# Mutating a minibinder against a DUF306 domain protein

The target was a DUF306 domain-containing protein from Terasakiella, and the sequence used may be just one domain of it. Its binding site lay across several strands and adjoining loops.

Target sequence: MKFRFSFLVGACFTLIACDGPTAAENQTVNPWVKAAQNGVEFRGIGNEPPWIVELSAGKMVLLTGYDKNRTEQPYVVNGLSYYTQDYTITKGLGPCHDSMSGEEFKFSVTIQSEHETLKGCGRDLR

Starting 64-residue minibinder: QSDEEFLEELRRLFSGAFPKEFDEFLRAAAESASSKSLREKLEEFAKSTKNKNFKRFVFAKVLQ

Predicted complex (target, then binder):
């Protein structure tokens, strides 16, 4: 239900209720800004292979396989590590420079599973 | 953190990974007259299992 319809307005002139839910407007917005608007509190990315992890309150979403595999699992945090059924995500000491863009991030990110370890960079979003 | 909260975290995270073995271990540990604490029993179970993520979580909790 949602956002669909009868809203609203928006803050924008576009009408959005409270939360900027429109997907069409989000196509032109930085994905880090979009993630924050959707309640993501930490976002990490990596390359070769590409992956994206997003941590919201109590929930991890991981995109792998060039975004063909989306995994969503609850997590428990302990220190700088976030544990899910299949993954351990650890924020490490930065600065971390993304290997494709060169952009500097506050944290390195390591994602460990039974089968692989993924490495990249990330930052808090709120 | 209480033992009950710790067990609830374990169930929340790993009940899907060990649906039979983990439930059986928890029941046996709760009923055992062993002098070992729950955390010591879980550490021993973690040493014997192949699930790396379970090991990482349990060892992080019991080494504190």
């Amino acid at each position: 239900m949602k956002f669909r319809f009868s809203f609203l307005v928006g803050a924008c002139f576009t009408l959005i209720a409270c939360d900027g839910p429109t997907a069409a407007e989000n196509q032109t917005v930085n994905p880090w800004v979009k993630a924050a608007q959707n309640g993501v509190e930490f976002r990490g990315i990596g390359n070769e292979p590409p992956w994206i992890v997003e941590l919201s309150a109590g929930k991890m979403v991981l995109l792998t396989g060039y975004d063909k595999n989306r995994t969503e699992q609850p997590y428990v945090v302990n220190g700088l590590s976030y544990y899910t059924q299949d993954y351990t995500i650890t924020k490490g000491l930065g600065p971390c420079h993304d290997s494709m863009s060169g952009e500097e991030f506050k944290f390195s990110v390591t994602i460990q599973s039974e089968h692989e370890t993924l490495k990249g960079c990330g930052r808090d979003l709120r | 953190q209480s033992d009950e909260e710790f067990l609830e975290e374990l169930r929340r995270l790993f009940s899907g990974a060990f649906p039979k073995e983990f439930d059986e271990f928890l029941r046996a540990a709760a009923e055992s007259a062993s002098s070992k604490s729950l955390r010591e029993k879980l550490e021993e179970f973690a040493k014997s299992t192949k699930n790396k993520n379970f090991k990482r979580f349990v060892f992080a909790k019991v080494l504190q």

Structures and outcomes alike came from computation, not measurement. Each trial mutated the working design, the best so far, and was compared with it. Mutated positions always belong to the binder.

## Trial 1: R12T and R56A

With R to T at position 12 and R to A at position 56, predicted recognition of the target was poorer. In helix 1, R12 had hydrogen-bonded to the target backbone at G58 and Y75, whereas T12 made no lasting contact. In helix 4, R56 had rested against target Q112, while A56 met Y83. The binder also shifted, and neither shortened side chain could be blamed alone. Both mutations were dropped.

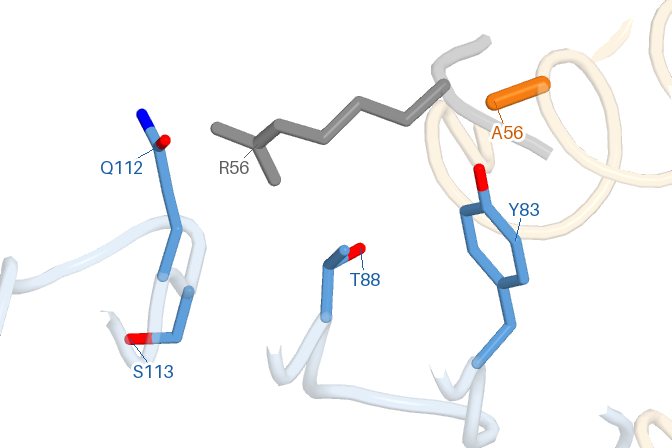
R56A near target Y83, T88, Q112 and S113, with the old side chain gray, the new one orange and target residues blue. These views use one predicted model apiece and draw its polar contacts as dashes; the text goes by what most predictions agree on, which may be fewer bonds.

## Trial 2: A17E and N53D

Consider A to E at position 17 with N to D at position 53. The pair badly hurt predicted binding, left no reliable placement and was discarded. Loop residue A17 had touched target Q85. N53, in helix 4, had hydrogen-bonded to the target backbone at T84, Y87 and T88. Aspartate cannot donate hydrogen bonds as asparagine does, though either new charge might have been responsible.

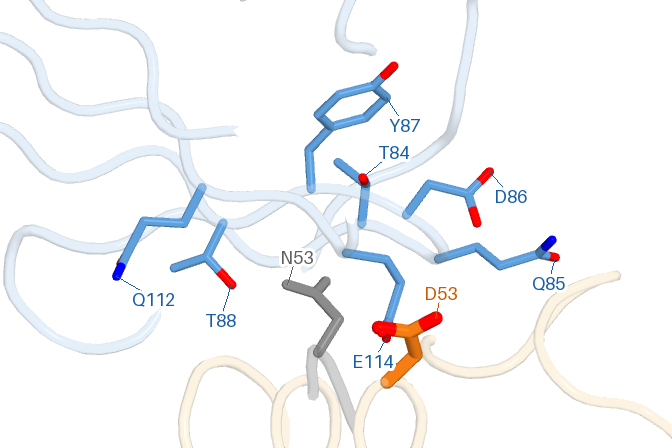
N53D, overlaid on the earlier pose, near target T84 through T88.

## Trial 3: F57Y

The variant with F to Y at position 57 was predicted to bind less strongly and was rejected. This helix 4 ring still lay against target V76 and Y83, but R12 lost its backbone hydrogen bonds and L13 left Y83. The added hydroxyl may have fitted this hydrophobic patch poorly.

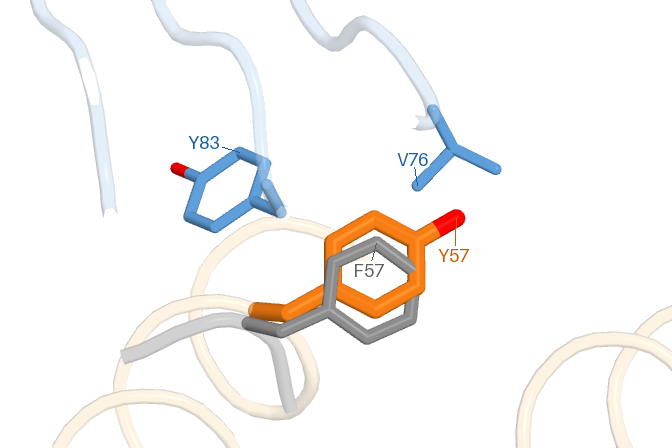
F57Y beside target V76 and Y83.

## Trial 4: S35G

With S to G at position 35, predicted recognition was better, and this became the working design. Neither loop residue held a target contact, but the binder shifted. A17 gained target P74 and Y75, and F18 gained V76, while R12 lost its backbone hydrogen bonds, which thus appeared dispensable. Glycine's flexibility may have allowed the repositioning.

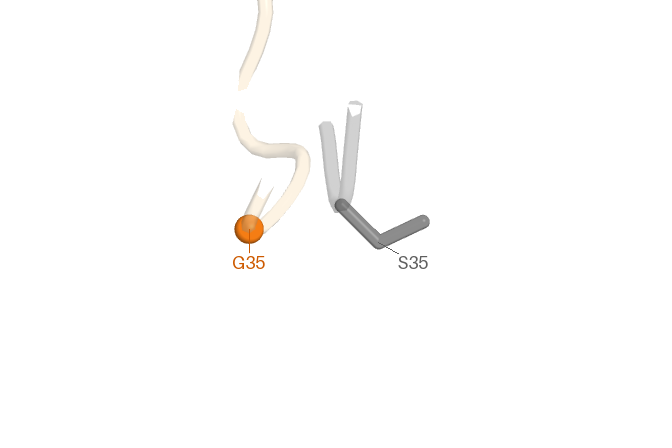
S35G, with the old binder overlaid on the new pose and no target residue close enough to draw.

## Trial 5: D3E, S32A and A60S

Next came D to E at position 3, S to A at position 32 and A to S at position 60. They helped predicted binding and were kept. Positions 3 (helix 1) and 32 (a loop) stayed off the interface. In helix 4, S60 retained alanine's backbone hydrogen bond to target N78 and added side-chain bonds to N78 and Y83. Its hydroxyl was a plausible contributor, though never tested alone.

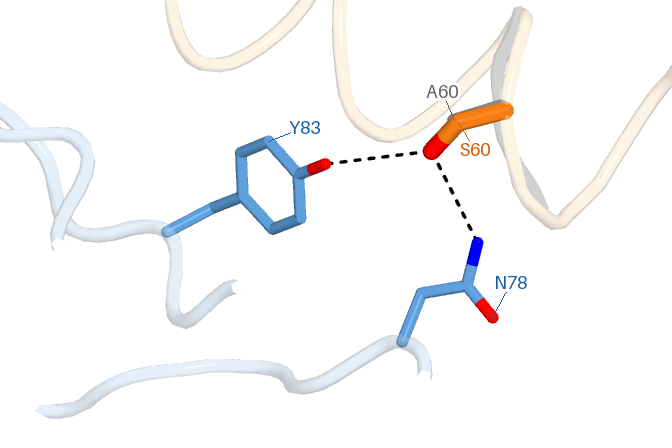
A60S beside target N78 and Y83.

## Trial 6: A17F, F18Y and P19E

Combining A to F at position 17, F to Y at position 18 and P to E at position 19 gave far weaker predicted binding, so none was kept. A17 had touched target P74 and Y75, and its loop neighbor F18 had covered V76, Y83, T84 and Q85. P19, in helix 2, had no persistent contact. The variant could not be placed reliably, perhaps because of added bulk or the loss of proline's rigidity.

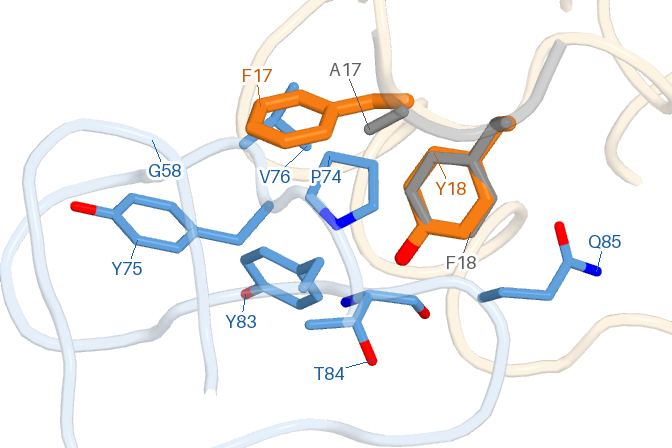
F18Y and A17F, overlaid on the earlier pose, near target P74, Y75, V76, Y83, T84 and Q85.

## Trial 7: F57I

With F to I at position 57, predicted recognition was poorer, and phenylalanine stayed. Isoleucine still reached target V76 and Y83, but N53's backbone partners switched from Q85 and T88 to T84 and Y87. Hydrophobicity alone seemed insufficient, so the flat ring's shape probably mattered.

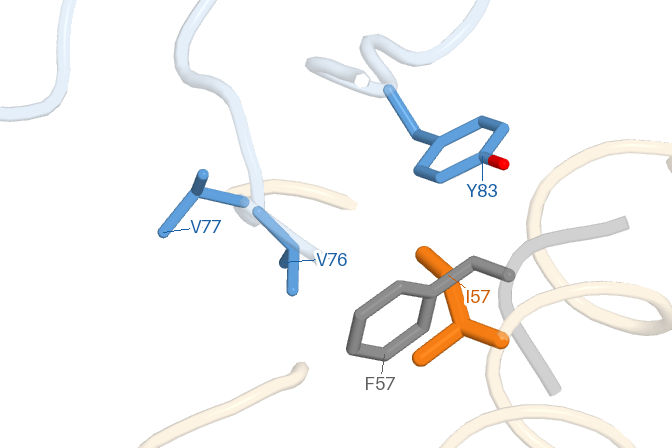
F57I beside target V76, V77 and Y83.

## Trial 8: A17L

Take A to L at position 17 on its own. It severely hurt predicted binding and was discarded. Alanine had fitted against target P74 and Y75, whereas leucine left no dependable model of the complex. Limited room would explain this, and would also fit the earlier glutamate and phenylalanine variants.

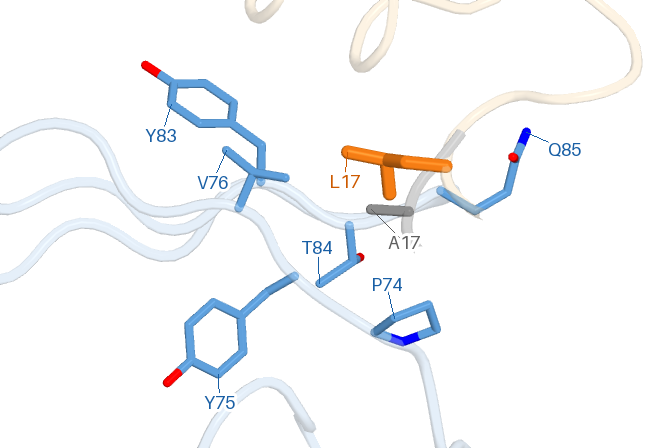
A17L near target P74, Y75, V76, Y83, T84 and Q85.

## Trial 9: L13A and E21R

The variant with L to A at position 13 and E to R at position 21 was predicted to bind far less strongly and was rejected. L13, in helix 1, had only grazed target V76, while E21, in helix 2, had hydrogen-bonded to Q85. No convincing arrangement emerged, and lost hydrophobic bulk could not be separated from the longer, oppositely charged side chain.

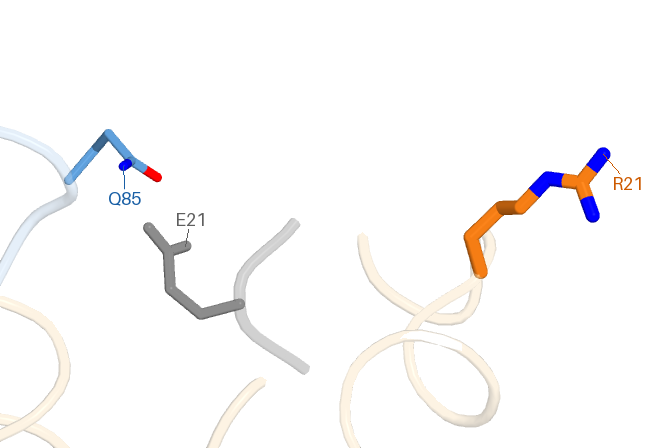
E21R, overlaid on the earlier pose, beside target Q85.

## Trial 10: N53V

With N to V at position 53, predicted recognition was far poorer, so asparagine stayed. N53 had leaned against target Y87 and hydrogen-bonded to the backbone of Q85 and T88 and to T88's side chain. Valine's side chain cannot form such bonds, and the binder lacked a clear placement. Together with the aspartate variant, this suggested a need for the amide.

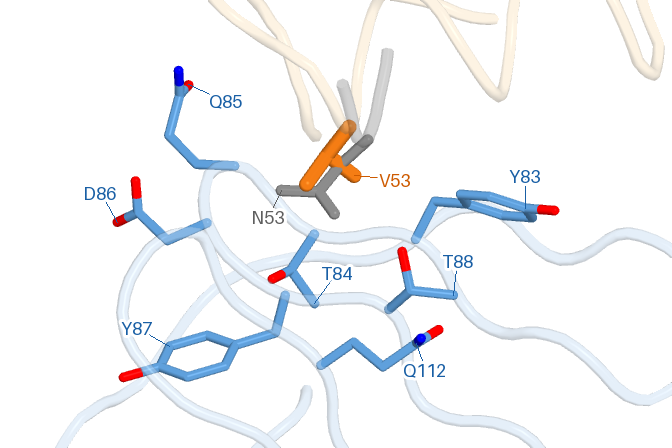
N53V near target Y83 through T88 and Q112.

## Trial 11: E21Q and A33S

Now consider E to Q at position 21 with A to S at position 33. They helped predicted binding and entered the working design. The hydrogen bond from position 21 to target Q85 faded to a glancing contact, loop position 33 stayed off the interface, and A17 traded P74 for V76. These contacts did not explain the gain.

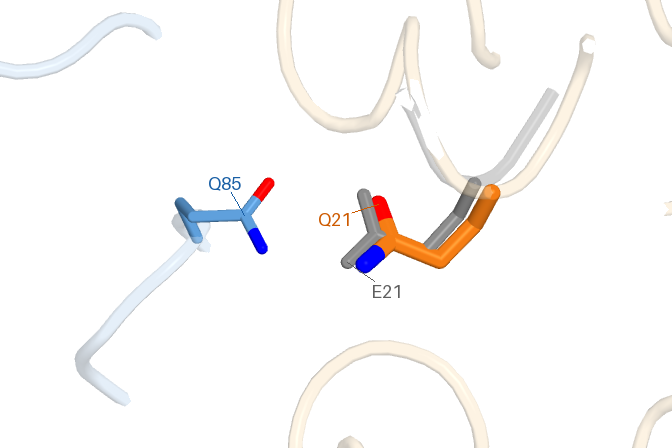
E21Q beside target Q85.

## Trial 12: F18Y

The variant with only F to Y at position 18 was predicted to bind far less strongly and was dropped. Tyrosine kept the contacts with target V76, Y83, T84 and Q85, and even added a hydrogen bond to T84's backbone. The contacts therefore gave no explanation, although burying a hydroxyl can cost more than a new bond repays.

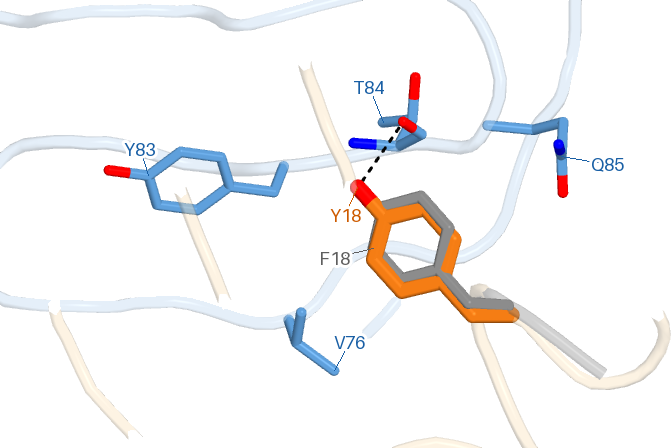
F18Y beside target V76, Y83, T84 and Q85.

## Trial 13: Q21Y

With Q to Y at position 21, predicted recognition was far poorer, and glutamine remained. It had merely brushed target Q85, yet tyrosine left no trustworthy placement. As possibly with arginine, a larger side chain may have crowded this edge.

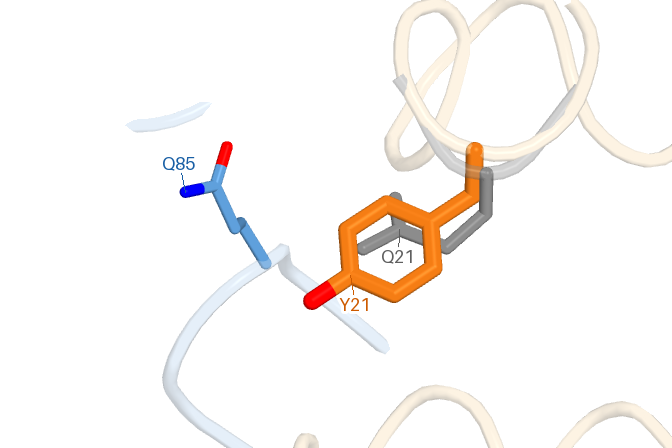
Q21Y beside target Q85.

## Trial 14: S34A and V62I

Take S to A at position 34 with V to I at position 62. The pair helped predicted binding and was carried forward. Neither position, in a loop and helix 4 respectively, held a target contact before or after. Any benefit was presumably indirect, perhaps through the binder's own fold.

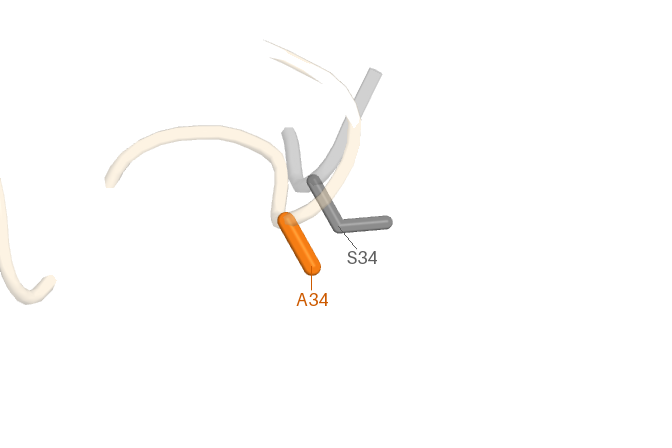
S34A, with no target residue close enough to draw.

## Trial 15: L13I, G16L and F57W

Combining L to I at position 13, G to L at position 16 and F to W at position 57 gave far weaker predicted binding, and all were rejected. I13 met target V76 more fully, loop position 16 still just skimmed P74, and W57 retained V76 and Y83. R56 gained T88, but F18 lost V76. Extra bulk may have displaced F18, though no single mutation could be blamed.

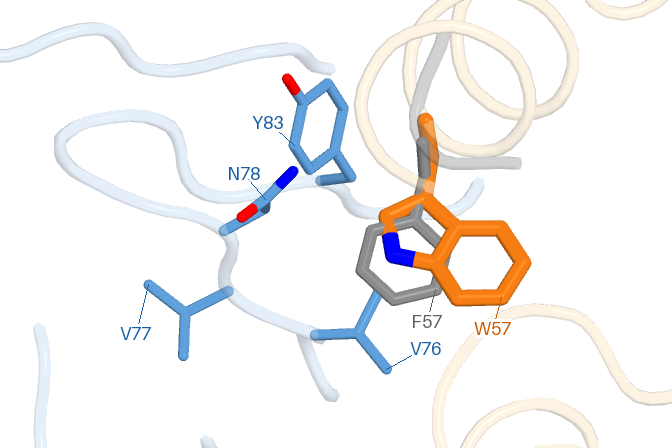
F57W beside target V76, V77, N78 and Y83.

## Trial 16: L13Q and K61R

With L to Q at position 13 and K to R at position 61, predicted recognition was poorer, and the pair was dropped. Position 13 still grazed target V76, and position 61, in helix 4, still rested against N78. The unchanged contacts left the loss unexplained.

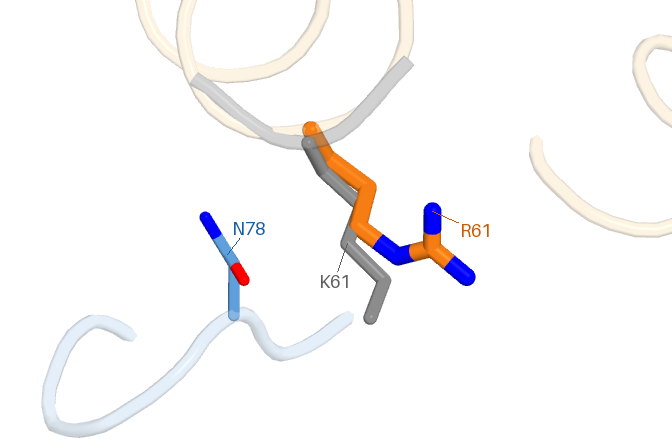
K61R beside target N78.

## The resulting design

The overall best came from trial 14 and carried D3E, E21Q, S32A, A33S, S34A, S35G, A60S and V62I. Its predicted binding was far better than the starting design's, with a confidently modelled interface.

Final sequence: QSEEEFLEELRRLFSGAFPKQFDEFLRAAAEASAGKSLREKLEEFAKSTKNKNFKRFVFSKILQ

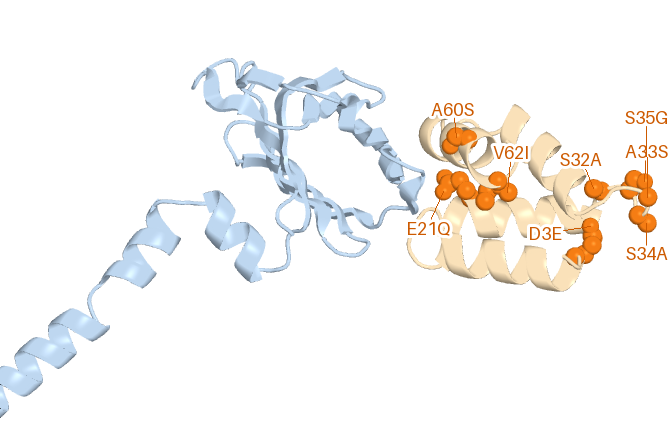
The final complex, with the target pale blue, the binder pale orange and side chains differing from the start as orange spheres.

## What this target wants from a binder

The predictions favored phenylalanine at binder positions 18 and 57, both against target V76 and Y83, and a small alanine at position 17 beside Y75. They favored asparagine at position 53, hydrogen-bonding to target Q85 and T88. In the final model, binder N51 also bonded to Q85's backbone, R56 engaged Y83 and T88, S60 bonded to N78 and Y83, and K61 lay against N78. Flexible glycine at position 35 helped from outside the interface.

The predictions argued against bulk at positions 17 and 21, tyrosine in place of either central phenylalanine, isoleucine at position 57 and loss of the amide at position 53.